Residue Swaps in a Minibinder for a RES/Xre Antitoxin

The second-to-last residue of this target is a phenylalanine, a broad, greasy ring that offers a small binder an obvious place to settle. Around it lie a short run of backbone with exposed polar groups, a nearby arginine, and a loop carrying a methionine. The target is the antitoxin of a type II RES/Xre toxin-antitoxin system from Geoalkalibacter halelectricus, and the sequence shown may be one domain of it. Antitoxins of this type are proteins that neutralize a partner toxin.

Target sequence: MIRHLSHGDQGRESDMTGQAIAKTLGLDEQGESPMALVEIVRRGLPREALEALASSLRVSLSDLAEILPVSPRTLQRYSASKVRLLPKELSDHMLQIAKVYVRALEVFEDEERALAWLHAPIMSLGGKVPLSLLDTSAGVDLVMTTLGRIEYGVFA

Starting binder, 68 residues: MSREERERVAREQLLEIVSYWPVPPAEEVAALAERDVDAAVDEAIEWAEEEGSPLLRDLREVRRALDA

Structures and outcomes here are all computed, not measured: each verdict on binding rests on how a structure prediction model scored the interface. Whether any of these designs binds in reality is unknown.

The target's phenylalanine is Phe155, and in the starting design the binder's Gln13, Glu16 and Ile17, all on helix 1, rest against it. Further along that helix, Tyr20 lies among the target's Thr146, Arg149, Ile150 and Val154, while the backbone of Ser19 hydrogen-bonds with Met123 and Ser124. Pro22 and Val23 meet the target loop at Ala120 and Pro121. Pro54 and Leu55 touch Ile150, and Asp58 on helix 4 uses its side chain to hydrogen-bond to the backbone of Val154. This design is the first reference; a candidate replaces it only if predicted to be better.

The first candidate carries P54L and D58T, and it should bind the target less tightly than the reference. Pro54, in a loop, touches the target's Phe108 and Ile150; Leu54 keeps Phe108 but trades Ile150 for Val107. Asp58 sits against Gly153 and hydrogen-bonds to the backbone of Val154, whereas Thr58 only touches Phe155. Losing the charged side chain and its hydrogen bond probably hurts, though the two swaps are not separated. The reference stays.

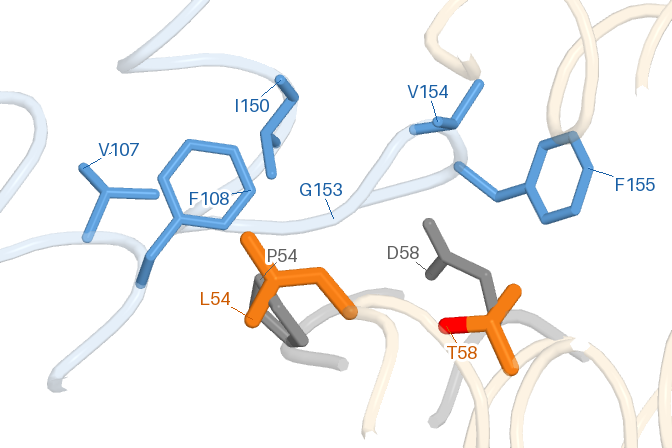
P54L and D58T near target residues Phe108, Ile150, Val154 and Phe155, with the old side chains gray, the new ones orange and the target blue. Throughout, dashed lines are the polar contacts of just the one model drawn; some don't hold up in repeat predictions, and the text doesn't count them.

Entry for the candidate with S19N and P54A. Predicted verdict: impaired binder. Asn19 keeps the backbone hydrogen bonds to the target's Met123 and Ser124, and its side chain now touches both residues. Ala54 holds on to Phe108 but loses Ile150. A likely reason is that alanine is too small to cover what proline covered, but the S19N swap could share the blame. The reference is unchanged.

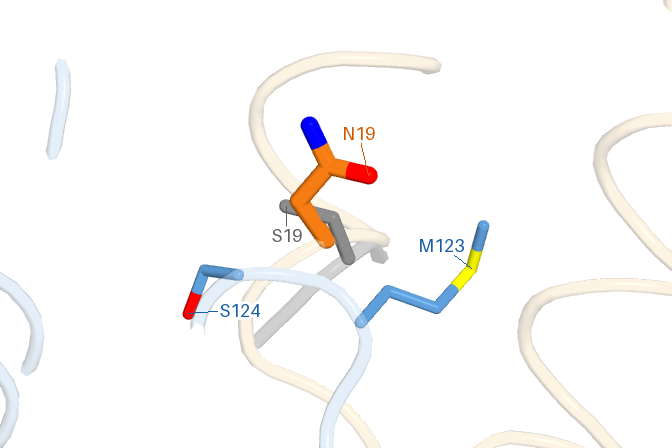
S19N beside target residues Met123 and Ser124.

In the candidate with L55I and D58E, the binder's hold on the target is predicted to be weaker. Leu55, in the loop before helix 4, rests on the target's Ile150; Ile55 makes only slight contact with Ile150 and Val154. Glu58 keeps the negative charge and hydrogen-bonds to the backbone of both Val154 and Phe155, one more partner than Asp58 had. The extra hydrogen bond does not rescue the design, perhaps because Ile55 holds its neighbors more loosely. The reference carries on.

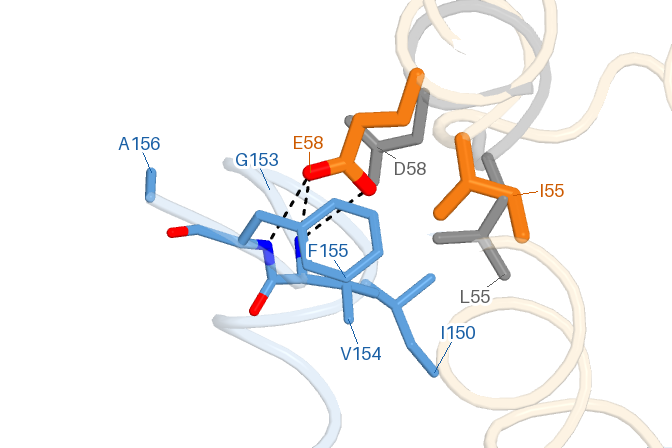
L55I and D58E near target residues Ile150, Val154 and Phe155.

From what the model says, P54W together with D58M likely diminishes binding, and by a large margin. In the reference, Pro54 covers part of Phe108 and Ile150, and Asp58 reaches the backbone of Val154. With both swaps in place, the model no longer settles the binder on the site with confidence, so there are no new contacts to compare. Tryptophan is much bulkier than proline, and methionine has no charge to offer the backbone; either change could be responsible. The reference stays.

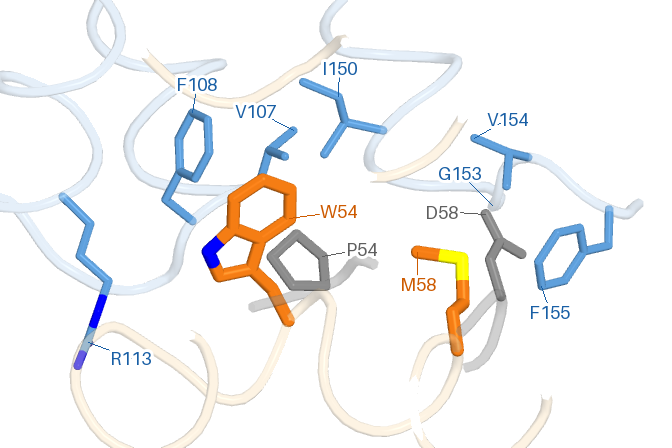
P54W and D58M near target residues Phe108, Ile150, Val154 and Phe155.

Predicted affinity for the target after Y20F and L55M: about unchanged. Phe20 keeps every contact of Tyr20, from Ser124 and Thr146 to Arg149, Ile150 and Val154, along with the backbone hydrogen bond to Trp117. Met55 still rests on Ile150 and adds Val154. The two side chains at position 20 differ only by a hydroxyl, so the ring probably matters more than that group, unless L55M hides a small cost. With no gain predicted, the reference is kept.

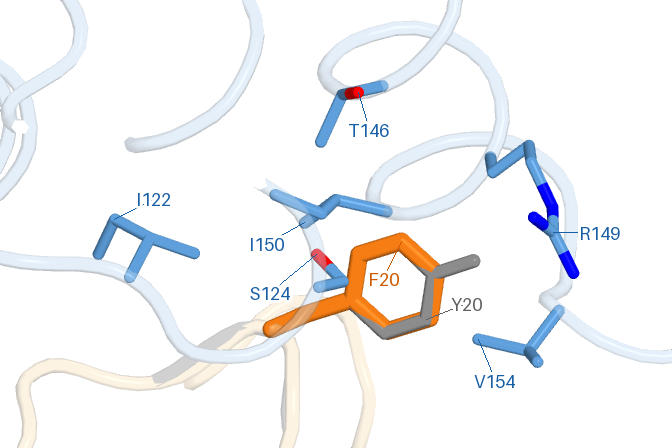
Y20F among target residues Thr146, Arg149, Ile150 and Val154.

Carrying I17Q and Y20Q, the binder is predicted to form an interaction with the target much weaker than that of the reference. Ile17 rests on Phe155, and Tyr20 fills the space between Ser124, Thr146, Arg149, Ile150 and Val154. Once both are glutamine, the model cannot place the binder reliably. Two polar side chains are likely a poor exchange for greasy and aromatic ones here, though the pair cannot be split. The reference does not move.

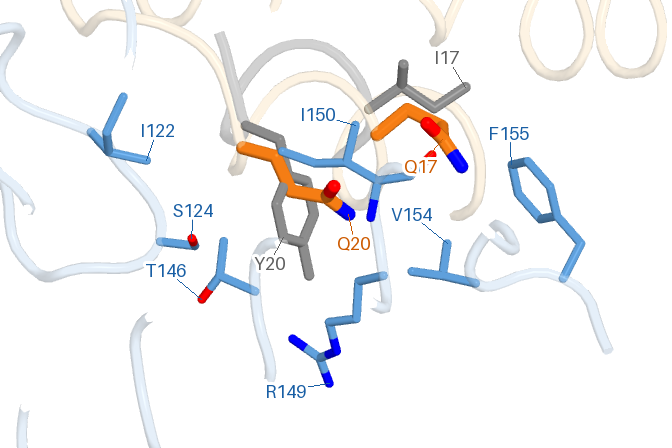
I17Q and Y20Q near target residues Phe155, Ile150, Arg149 and Thr146.

The candidate with Q13V and A30R should bind the target more tightly than the reference. Val13, on helix 1, touches Phe155 just as Gln13 did, but with a greasy side chain that probably suits the ring better. Arg30, on helix 2, grazes Met123, where Ala30 had no steady contact. Elsewhere the binder's Trp21 gains backbone hydrogen bonds with Met123, Pro22 reaches Ile122 and Val23 reaches Met123, while Glu16 and Ile17 let go of Phe155 and Ser19 loses its backbone bond to Met123. Which swap deserves the credit is not shown. This candidate becomes the reference.

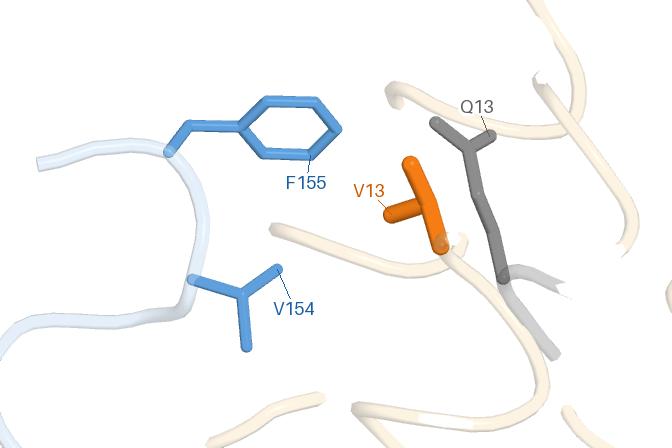
Q13V beside target residues Phe155 and Val154.

Entry for the candidate with S19L and S53L. Predicted verdict: improved binder, by a large margin. Leu19 keeps the backbone hydrogen bonds to Ser124, but its side chain does not take over the contact that Ser19 made there. Position 53, in the loop before helix 4, has no steady target contact before or after. Pro54 now also touches Trp117, and Asp58 adds a hydrogen bond to the backbone of Phe155; in exchange, Tyr20 drops Ser124, Val23 drops Ile122, and the backbone bond from Glu51 to Arg113 disappears. These mixed changes do not clearly explain so large a gain, and neither leucine can be credited alone. This candidate is the new reference.

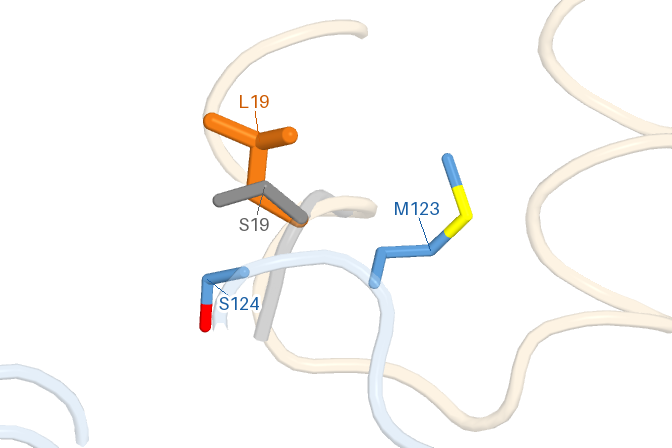
S19L beside target residues Met123 and Ser124.

In the R30K candidate, the binder's hold on the target is predicted to be about the same. Arg30 touches the target's Met123 from helix 2, and Lys30 has no steady contact at all. Since the positive charge stays and the outcome barely shifts, that touch on Met123 probably contributes little. The reference is kept.

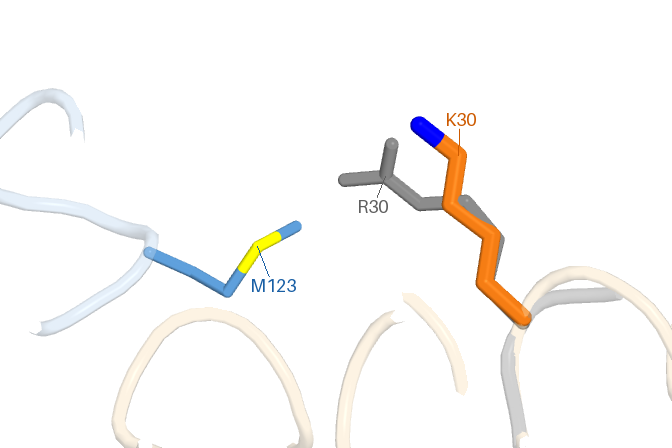
R30K beside target residue Met123.

From what the model says, D58N likely diminishes binding. By now Asp58 touches Gly153, Val154 and Phe155 and hydrogen-bonds to the backbone of the last two. Asn58 is nearly the same size but uncharged, and it only brushes Phe155. Glu61 and Val62, further along helix 4, also come away from that ring. As the only swap made, it suggests that the negative charge itself matters at this position. The reference stays.

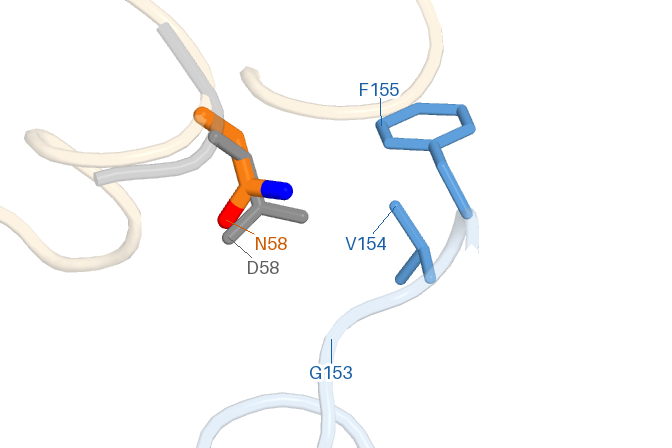
D58N near target residues Gly153, Val154 and Phe155.

Predicted affinity for the target after P22A: greatly reduced. Pro22 sits in the loop between helices 1 and 2, against the target's Ala120 and Ile122. With alanine there, the model finds no dependable placement for the binder. Alanine is smaller and covers less of this surface, which may be part of the reason, though the loss looks large for so small a change. The reference holds.

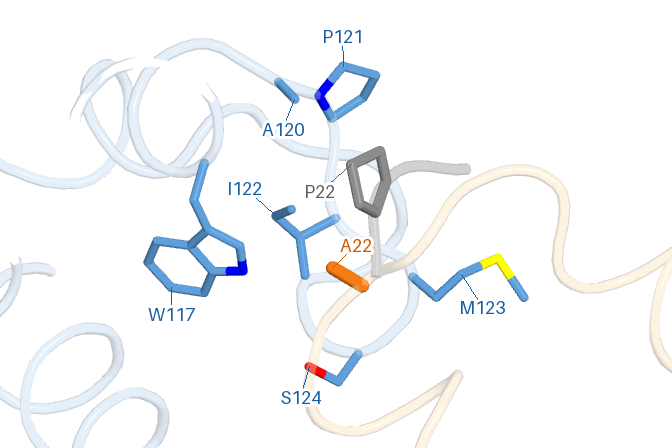
P22A, laid onto the earlier design's pose, near target residues Ala120, Ile122 and Met123.

Carrying P24E, the binder is predicted to form an interaction with the target that is stronger than that of the reference. Position 24 lies at the start of helix 2 and has no steady target contact, either as proline or as glutamate. The contacts therefore do not explain the gain. This candidate becomes the reference.

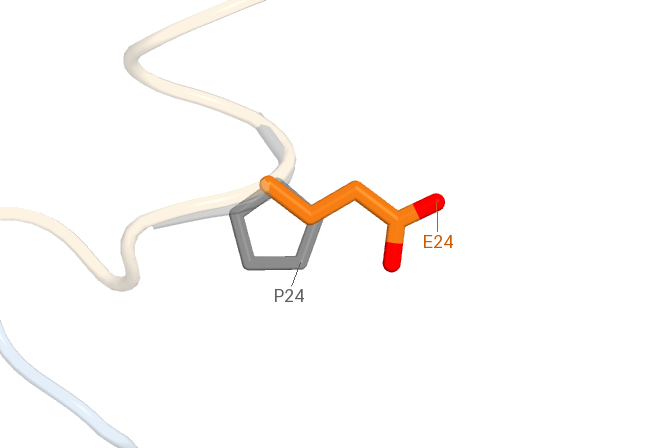
P24E on the binder, with no target residue close enough to be drawn.

The candidate with P22L and E27G should bind the target far less tightly than the reference. Pro22 again starts out against Ala120 and Ile122, and Glu27, on helix 2, touches Met123. With both swaps the confident placement is lost. Leucine is greasy like proline but larger, so it may not fit in the same space; glycine, for its part, has no side chain with which to reach Met123. The reference stays.

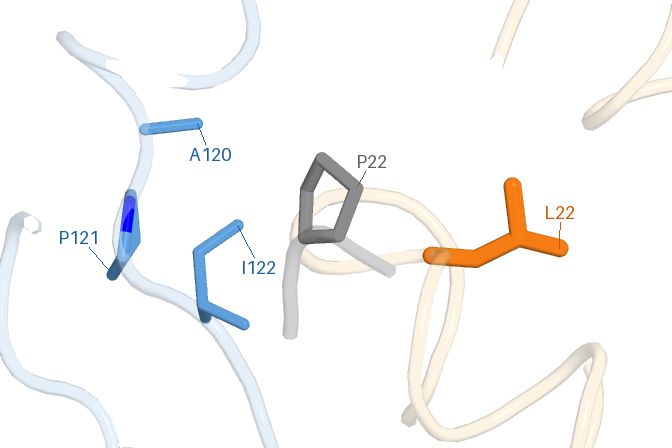
P22L, laid onto the earlier design's pose, near target residues Ala120, Pro121 and Ile122.

Entry for the candidate with L19A and D58L. Predicted verdict: badly impaired binder. Ala19 keeps the backbone hydrogen bonds to Ser124. Leu58 keeps only Phe155, giving up Gly153, Val154 and both hydrogen bonds. Ile17 also loses Val154, Val23 loses Met123, and Glu61 loses Phe155. Exchanging a charged side chain for a greasy one next to exposed backbone is a likely cause, but the smaller residue at 19 may add to it. The reference is unchanged.

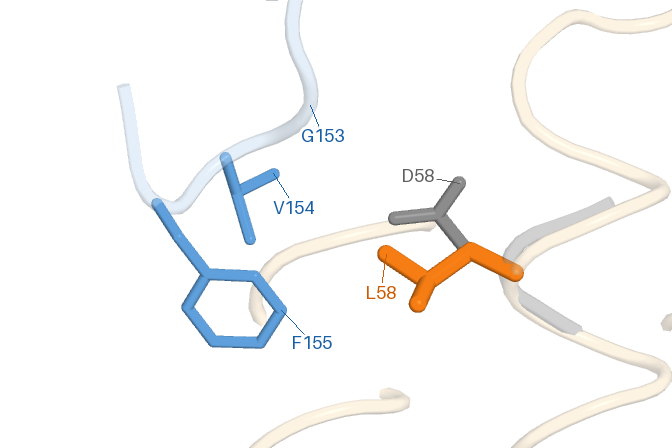
D58L near target residues Gly153, Val154 and Phe155.

In the Y20D candidate, the binder's hold on the target is predicted to be much weaker. On paper the swap has attractions: Asp20 forms a salt bridge with the target's Arg149 and a hydrogen bond to Ser124, and the backbone bond to Trp117 survives. It also still touches Thr146 and Ile150. Even so, a small charged group probably cannot replace the broad ring that lay against these residues. The reference stays.

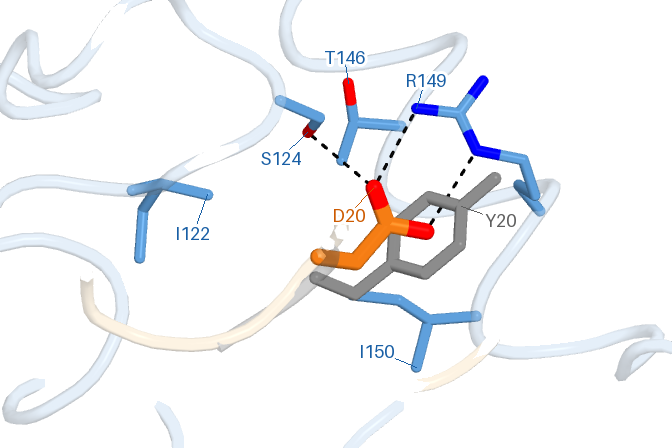
Y20D near target residues Ser124, Thr146, Arg149 and Ile150.

From what the model says, L19S together with P54I likely diminishes binding, again by a large margin. Ser19 keeps its backbone bonds to Ser124 and regains the side-chain contact there. Ile54 still touches Phe108 and Ile150 but loses Trp117. That lost contact may matter, yet it seems too modest to account for the whole drop, and the two swaps cannot be told apart. The reference is kept.

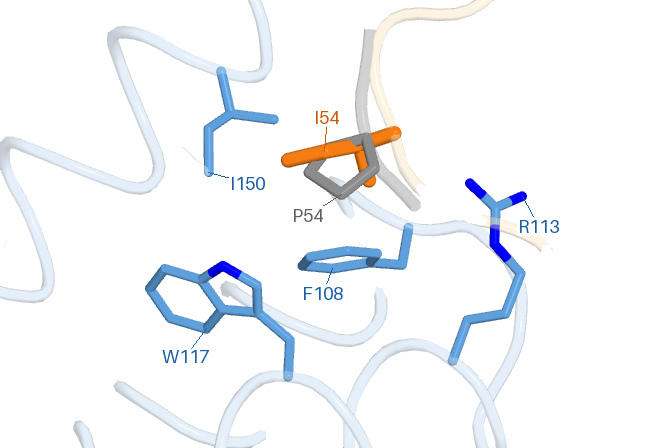
P54I near target residues Phe108, Trp117 and Ile150.

The overall best is therefore the candidate that added P24E. It differs from the starting design by Q13V, S19L, P24E, A30R and S53L, and it is predicted to bind far better than that design.

Final binder: MSREERERVAREVLLEIVLYWPVEPAEEVRALAERDVDAAVDEAIEWAEEEGLPLLRDLREVRRALDA

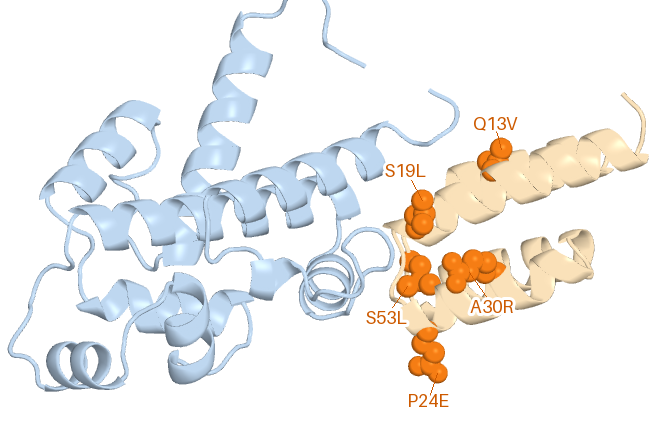
The whole final complex, with the target pale blue, the binder pale orange and the side chains that differ from the start shown as orange spheres.

What does this target want from a binder? The predictions favor an aromatic ring at position 20, set among Thr146, Arg149 and Ile150. Phenylalanine does about as well as tyrosine there, in company with L55M, while aspartate fails badly on its own and glutamine fails alongside I17Q. A salt bridge to Arg149 is no substitute for the ring.

At position 58 they favor aspartate, whose side chain hydrogen-bonds to the backbone of Val154 and Phe155. Asparagine alone is worse, and threonine, glutamate, methionine and leucine all appear in weaker candidates, though always with a second swap. Even keeping the charge on a longer side chain did not help.

Proline is the safest choice at 22, against Ala120 and Ile122: alanine alone is predicted to cost a great deal, and leucine does no better alongside E27G. Proline also looks best at 54, near Phe108, Trp117 and Ile150. Leucine, alanine, tryptophan and isoleucine all accompany losses there, but none was tried alone.

Near Phe155, a greasy residue at 13 is a reasonable choice, although its benefit is not separated from that of A30R. Leucine at 19 belongs to the strongest designs, and both candidates that remove it fall far behind, but each carries another swap as well. Finally, P24E is a reminder that a position without target contacts can still shift the prediction. What to avoid is clearer: small or polar replacements for the ring at 20, any loss of the aspartate at 58, and changes to the proline at 22.